# Nanobody variants against a DUF427 domain-containing protein

Target, a DUF427 domain-containing protein from Aurantimonadaceae: MSQTPAIRIEPEPRAVQILFHDAVIGSTKRALKLIEGSREPVYYIPREDVEMAFFQDSDRTTTCPHKGEARYWSISAEGYAAENAVWSYEQPKEAARAIAGHLAFYPDKVRIAVAEDR

Starting nanobody (VHH): EVQLVESGGGLVQPGGSLTLSCAASGFTLGDHLNAWYRQAPGKKRELVAGISSSGGTNYMDSVKGRFTISRDNAKNSVYLQMNSLRAEDTAVYYCATIELLGPLSGHRVVYRQLWGQGTLVTVSS

Computed backbone of the complex, before any changes:
């Protein structure tokens, strides 16, 4: 029997910055953590807290049975590019409704920096 | 004790120029990512320009071609040269340093951000 991991979406109270080489491409105090089972949290950033000028539209989509359809962007900044590095669930399924319109990033294509908790 | 201290703000006419300075003490600026942010009344603080430890720069679209960020490692200072100033550039400008502290989990890292107290730039006729 295939087990469906429980999805939890929690606020991240610490500030989060997304760095791409020499650029801060996102900065927020309102990130959400999406947690599936015991996996490392995935950070979702409000669209208004990222600099969309760094992003190029992509035709790529993927479908998660539990979250819905994701659309993608590539990053272009400072002479560097990362293909399909950013995704979002614009109309997520009910379990993931809170991340609607938030952006997530592949951690091997950007630096995800979480503020020291002090 | 570590500090960032901004200076160079003031009143200037549209089309004018100002140079903002940010001096660091207690740590080496050139080891970190440095940035200028600004905040206009009733608006969110926004990134204006950044300069990395390797010297790479980035700018928000509305200031490209008008503003230049630079760093003088010998003076442990970062600067923002602002030319062709417009009314919408009126804001308190903040110097910030982003220090990466080390890994947190997986590909994530922990950071610390230091802020100056800000310097007011007013662009008005």
């Amino acid at each position: 029997m295939s087990q469906t991991p429980a999805i939890r979406i929690e606020p991240e109270p610490r500030a989060v910055q997304i760095l791409f080489h020499d650029a801060v491409i996102g900065s927020t105090k309102r990130a959400l953590k999406l947690i599936e089972g015991s996996r490392e949290p995935v950070y979702y950033i409000p669209r208004e807290d990222v600099e969309m000028a760094f992003f190029q539209d992509s035709d790529r989509t993927t479908t998660c049975p539990h979250k819905g359809e994701a659309r993608y962007w590539s990053i272009s900044a400072e002479g560097y590019a990362a293909e399909n590095a950013v995704w979002s669930y614009e109309q997520p399924k009910e379990a993931a409704r809170a991340i609607a319109g938030h952006l997530a990033f592949y951690p091997d294509k950007v630096r995800i920096a979480v503020a020291e908790d002090r | 004790e570590v500090q960032l201290v901004e200076s160079g703000g003031g009143l200037v006419q549209p089309g004018g120029s100002l140079t903002l300075s940010c001096a660091a003490s207690g740590f080496t600026l050139g080891d970190h990512l440095n940035a200028w942010y600004r905040q206009a009344p009733g608006k969110k603080r926004e990134l204006v320009a950044g300069i990395s430890s390797s010297g790479g720069t980035n700018y928000m679209d509305s200031v490209k071609g008008r503003f230049t960020i630079s760093r003088d490692n010998a003076k442990n200072s970062v600067y923002l040269q602002m030319n062709s100033l417009r009314a919408e550039d009126t804001a308190v400008y903040y110097c910030a340093t982003i220090e990466l502290l080390g890994p947190l989990s997986g590909h994530r890292v922990v950071y610390r951000q230091l802020w100056g107290q800000g310097t007011l730039v007013t662009v008005s006729s």

The site centred on target strand R111–A115 and the adjoining E116, which paired with the binder's CDR3 through backbone hydrogen bonds from V109 and Y111. Target residues Q17, L19 and D22–V24 formed a neighbouring surface contacted by all three CDRs. Residues are numbered sequentially along each chain, not by an antibody scheme. All structures and binding changes were computed, not measured experimentally.

## 1. S52N+L104W

Binder S52 in CDR2 hydrogen-bonded to target D22, and L104 in CDR3 lay against target V114. Mutating both lowered predicted affinity. The variant could not be placed reliably on the target, so crowding by either larger side chain was only a possible cause.

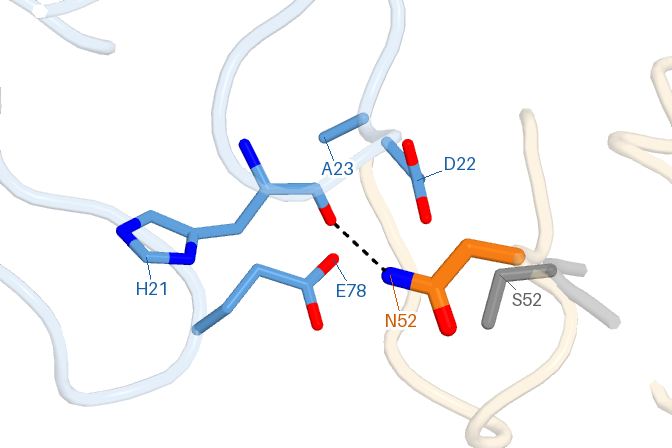
S52N near target H21, D22, A23 and E78, with the old side chain gray, the new one orange and target residues blue. Each close-up shows one of several predicted models, with close polar atoms joined by dashes; the discussion ignores those that don't recur across predictions.

## 2. V110T

Binder V110 sat between the two strand-pairing residues of CDR3 and touched target E116. With threonine, the modelled interaction got weaker, and no dependable binding geometry emerged. Threonine has nearly the shape of valine, which suggested that the added polarity was unfavorable.

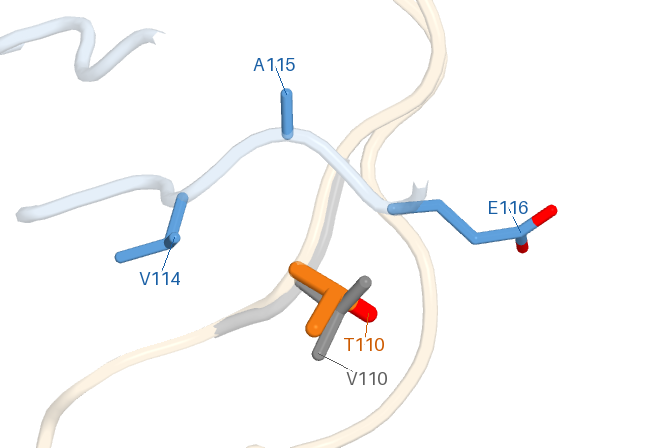
V110T beside target V114, A115 and E116.

## 3. R108L

In CDR3, R108 formed a salt bridge with target E40, hydrogen-bonded to Y43 and rested against Y43 and I112. Predicted affinity increased with leucine, and this variant became the parent sequence.

L108 gave up the polar bonds but retained contact with Y43 and I112 and reached V114, while binder Y111 gained contact with target V16. A compact nonpolar side chain probably suited this largely hydrophobic patch better than a flexible, charged one.

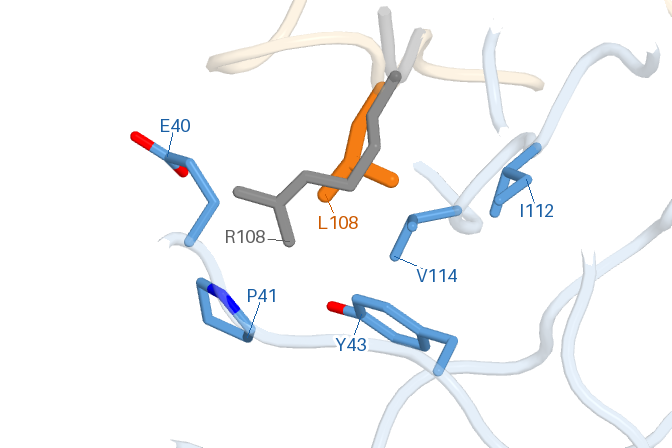
R108L among target E40, P41, Y43, I112 and V114.

## 4. S52G

In the new parent sequence, binder S52 lay against target D22. Removing its side chain was predicted to be advantageous, and the mutation was carried forward. G52 only grazed D22, and binder N58 gained a hydrogen bond to target E78. Glycine's small size or backbone freedom may have let CDR2 settle more comfortably.

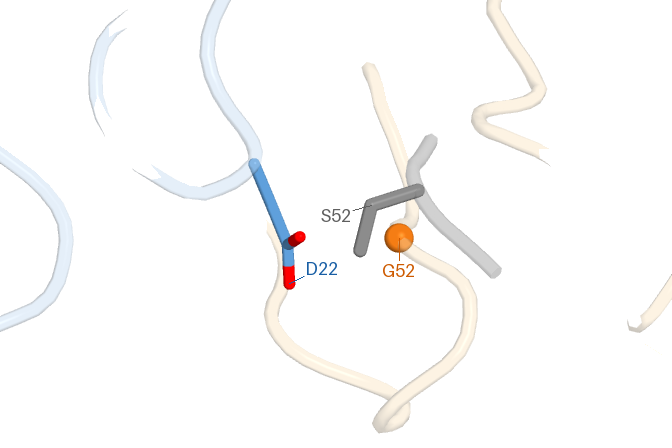
S52G next to target D22.

## 5. L33Y

L33 in CDR1 contacted target D22 and V24. Tyrosine left predicted affinity about the same and was not retained.

Y33 touched target L19 and D22 and hydrogen-bonded to the H21 backbone, while binder I98 and Y111 added interactions with target Q17. These gains may have been offset by the loss of binder N58's bond to E78 and L108's contact with V114.

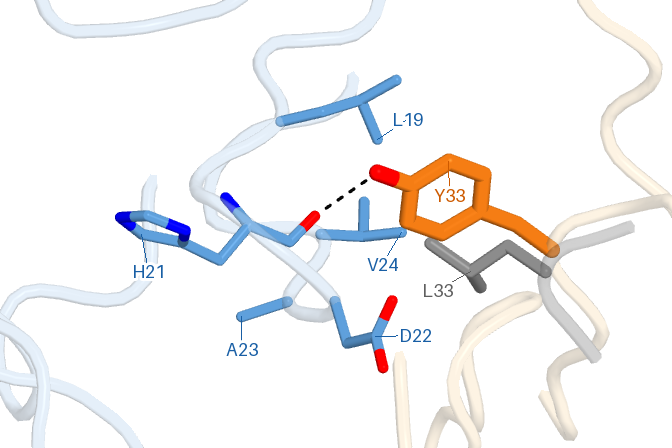
L33Y with target L19 and H21–V24.

## 6. L33I

The same leucine, lying against target D22 and V24, was replaced by its isomer. The modelled interaction got stronger, and L33I entered the parent sequence.

I33 contacted target L19 and D22. The backbone of binder S53 gained a hydrogen bond to D22, although N58 lost one to the D22 backbone and L104 left target V114. Tyrosine had also reached L19, so the benefit more likely came from isoleucine's β-branched shape and the accompanying adjustment of CDR2.

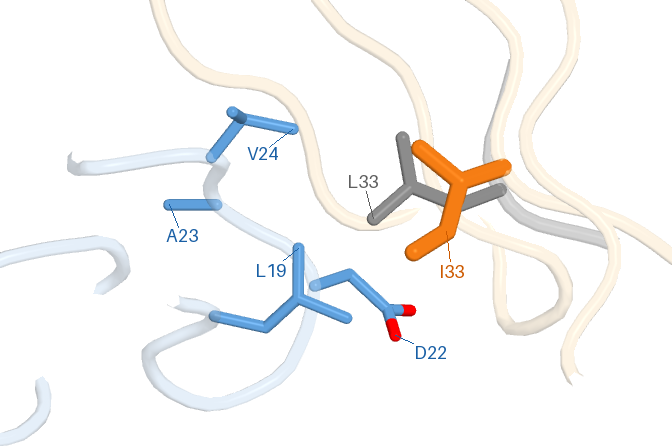
L33I with target L19, D22, A23 and V24.

## 7. L100T

L100 in CDR3 made a hydrophobic contact with target L19. Predicted affinity decreased sharply with threonine. T100 found no consistent partner, and the binder shifted, losing K44's hydrogen bond to the target E48 backbone and N58's contact with target A23. The shorter, more polar residue probably could not hold the loop against L19.

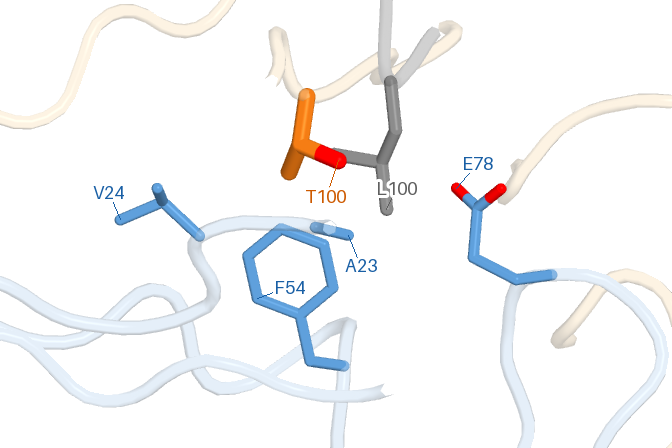
L100T, with the old binder superimposed on the new pose, near target A23, V24, F54 and E78.

## 8. L100K

Lysine replaced the same binder leucine that covered target L19. This mutation was predicted to be severely damaging, and the binder's position became uncertain. Since neither a short polar residue nor a long charged one could substitute, position 100 appeared to need hydrophobic bulk.

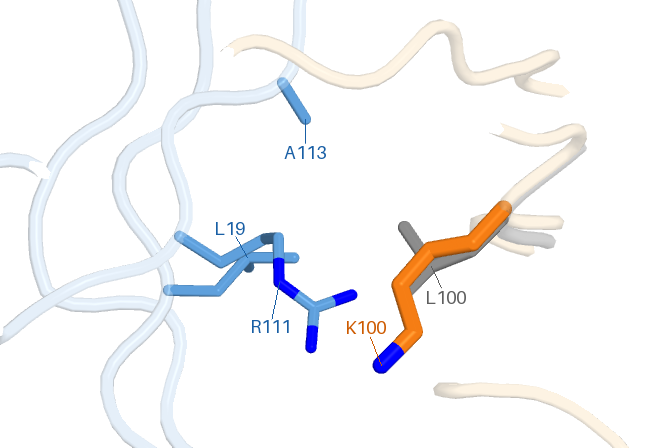
L100K with target L19, R111 and A113.

## 9. R112N

Binder R112 in CDR3 formed a salt bridge with target E116. The asparagine variant had lower predicted affinity. Short and neutral, N112 hardly reached E116, making the lost charge pair the likely cause.

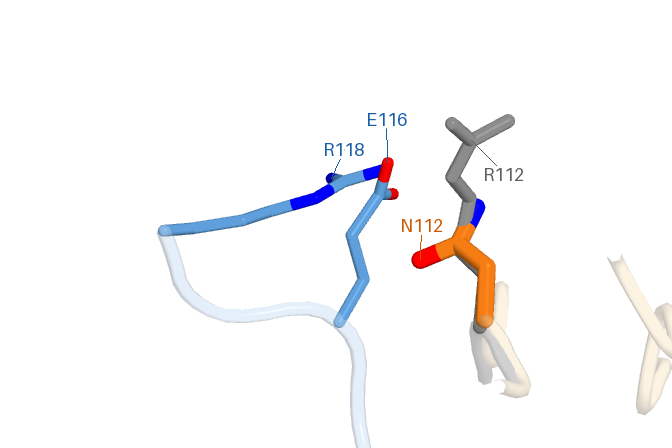
R112N near target E116 and R118.

## 10. G52S

This mutation restored serine at binder position 52, where glycine made only marginal contact with target D22. The reversal was predicted to destabilize the complex. S52 pressed against D22 again, but hydrogen bonds from binder S53 to D22 and from K44 to target E48 disappeared. Even a small side chain apparently hindered the approach of the CDR2 backbone.

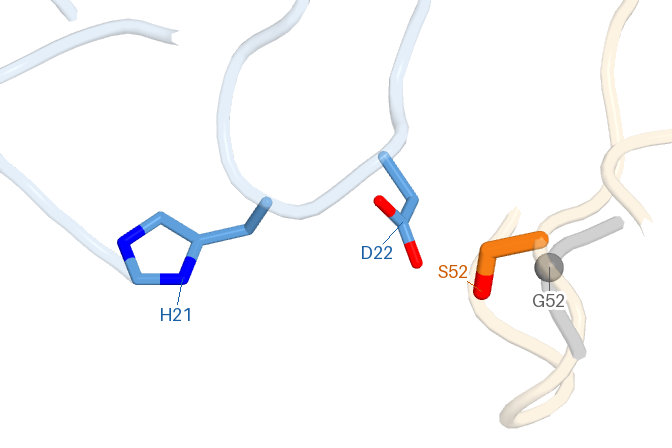
G52S beside target H21 and D22.

## 11. G52K

Lysine introduced a positive charge where binder G52 skimmed the acidic target residue D22. The modelled interaction got much weaker.

K52 touched D22 and hydrogen-bonded to the target H21 backbone, but formed no salt bridge. Binder S53 and N58 lost their hydrogen bonds to D22 and E78, respectively, suggesting that room for the loop mattered more than complementary charge.

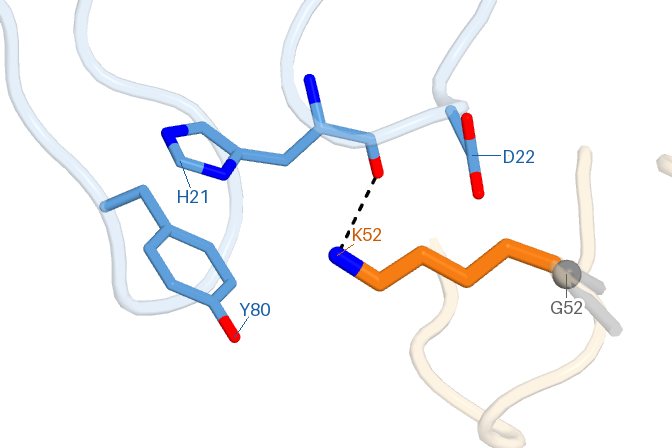
G52K with target H21, D22 and Y80.

## 12. G52L+L108Y

Binder G52 lay just within reach of target D22, and L108 covered target Y43, I112 and V114. Predicted affinity was far lower for the double mutant.

L52 contacted D22, while Y108 exchanged V114 for target E40 and P41, bonding to the P41 backbone. Despite further new CDR3 contacts, CDR2 lost the same two hydrogen bonds as with G52K. Bulk at position 52 was therefore a plausible cause, although the mutations were not separated.

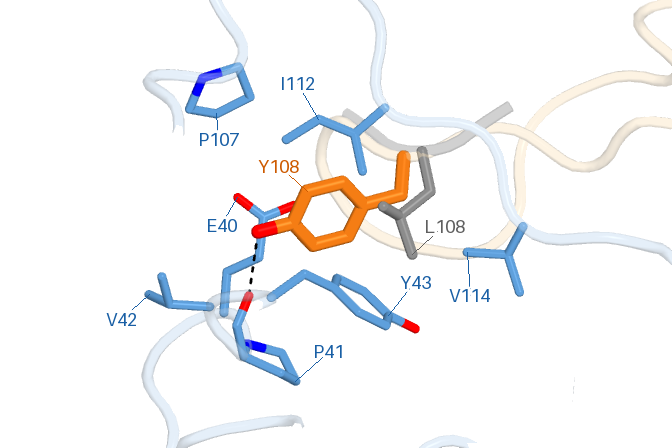
L108Y among target E40–Y43, P107, I112 and V114.

## 13. I98Q

I98 in CDR3 made only glancing contact with target Q17 and V24. Glutamine was predicted to destabilize the complex greatly.

Q98 lay against target A23 and V24 and hydrogen-bonded to the V24 backbone. However, the binder moved, and its K44, N58 and Y111 lost interactions with target E48, E78 and A15, respectively. Isoleucine may have supported the original orientation despite its sparse direct contacts.

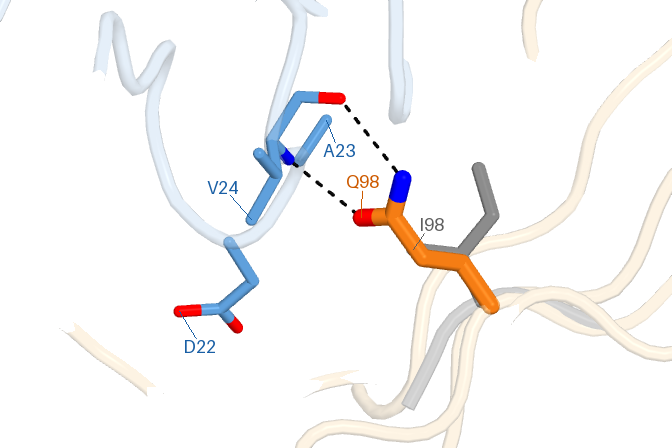
I98Q near target D22, A23 and V24, with the old binder overlaid on the new pose.

## 14. Q113I

Binder Q113, late in CDR3, hydrogen-bonded to target Q17. Isoleucine was predicted to be tolerated without clear benefit, so the parent sequence was kept. I113 had no persistent target contact, but binder Y111 formed a hydrogen bond to Q17, possibly compensating. Binder K44 also lost its bonds to target E48 and D49, suggesting that these were dispensable.

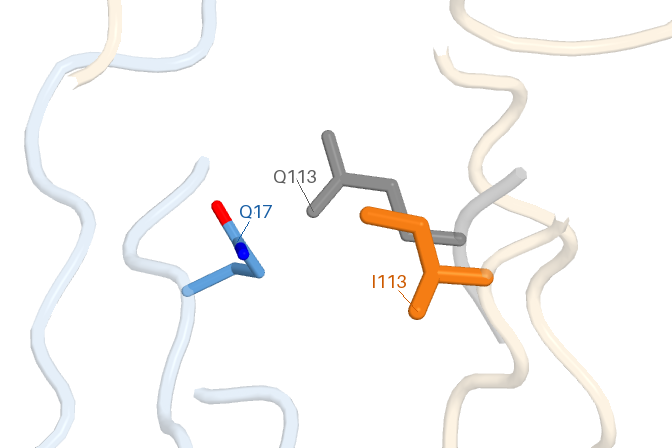
Q113I next to target Q17.

## 15. I33Y+G56I

Binder I33 rested on target L19 and D22, while G56 in CDR2 brushed target E78. Together, the mutations decreased predicted affinity.

Y33 moved to target A23 and V24, and I56 contacted A23, F54 and E78. Binder S53 lost its hydrogen bond to D22, K44 lost its polar bonds, and D61 approached the like-charged target E51. The added bulk may have displaced CDR2, but neither mutation could be singled out.

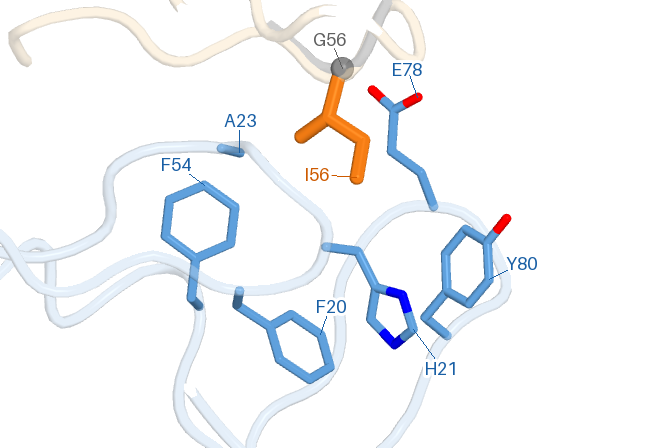
G56I, with the old binder superimposed on the new pose, near target A23, F54, E78 and Y80.

## 16. G106H+Q113D

In CDR3, G106 lightly touched target E40 and Q113 hydrogen-bonded to target Q17. The pair of mutations was predicted to stabilize the complex, and both were retained.

Neither new residue held a lasting target contact. Binder H107 gained contact with E40 and Y111 hydrogen-bonded to Q17, suggesting an indirect effect on the loop. That hydrogen bond had also appeared in variants that did not improve, so the contacts left the gain partly unexplained, and neither mutation could be credited alone.

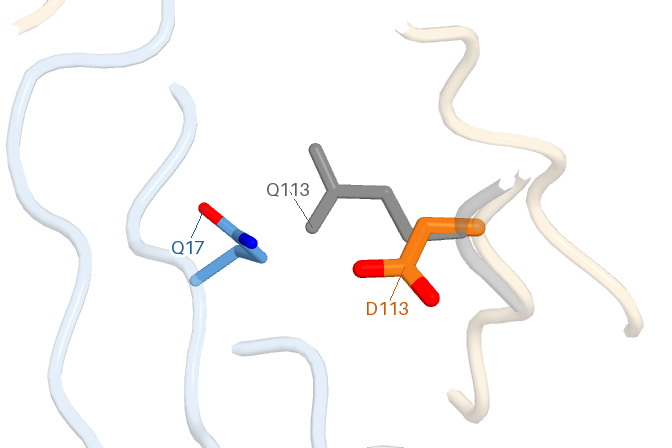
Q113D next to target Q17.

## Final design and target preferences

The best design was L33I+S52G+G106H+R108L+Q113D, with a confidently modelled interface and much higher predicted affinity than the starting nanobody.

Final sequence: EVQLVESGGGLVQPGGSLTLSCAASGFTLGDHINAWYRQAPGKKRELVAGIGSSGGTNYMDSVKGRFTISRDNAKNSVYLQMNSLRAEDTAVYYCATIELLGPLSHHLVVYRDLWGQGTLVTVSS

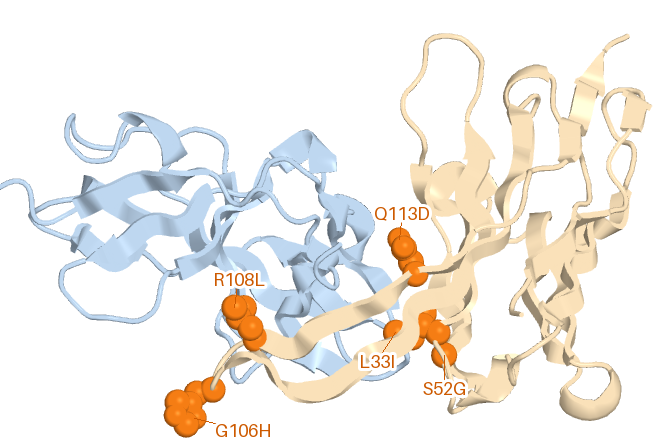
The final complex, with the target pale blue, the binder pale orange and side chains that differ from the start as orange spheres.

The predictions favored a binder whose CDR3 paired with the target strand through V109 and Y111, with nonpolar valine between them. Around this core, they preferred leucine at 100 against target L19, leucine at 108 against target Y43 and I112, isoleucine at 98, and positively charged arginine at 112 opposite target E116. Binder position 113 was more permissive, and aspartate there was favored in combination with H106.

Near target D22, the preferred binder had isoleucine at 33 and glycine at 52, with S53 and N58 hydrogen-bonding to target D22 and E78. The predictions argued against side chains at 52, polar replacements at 98, 100 or 110, and loss of the salt bridge at 112. Additional contacts were generally not enough when they came at the expense of the CDR2 hydrogen bonds.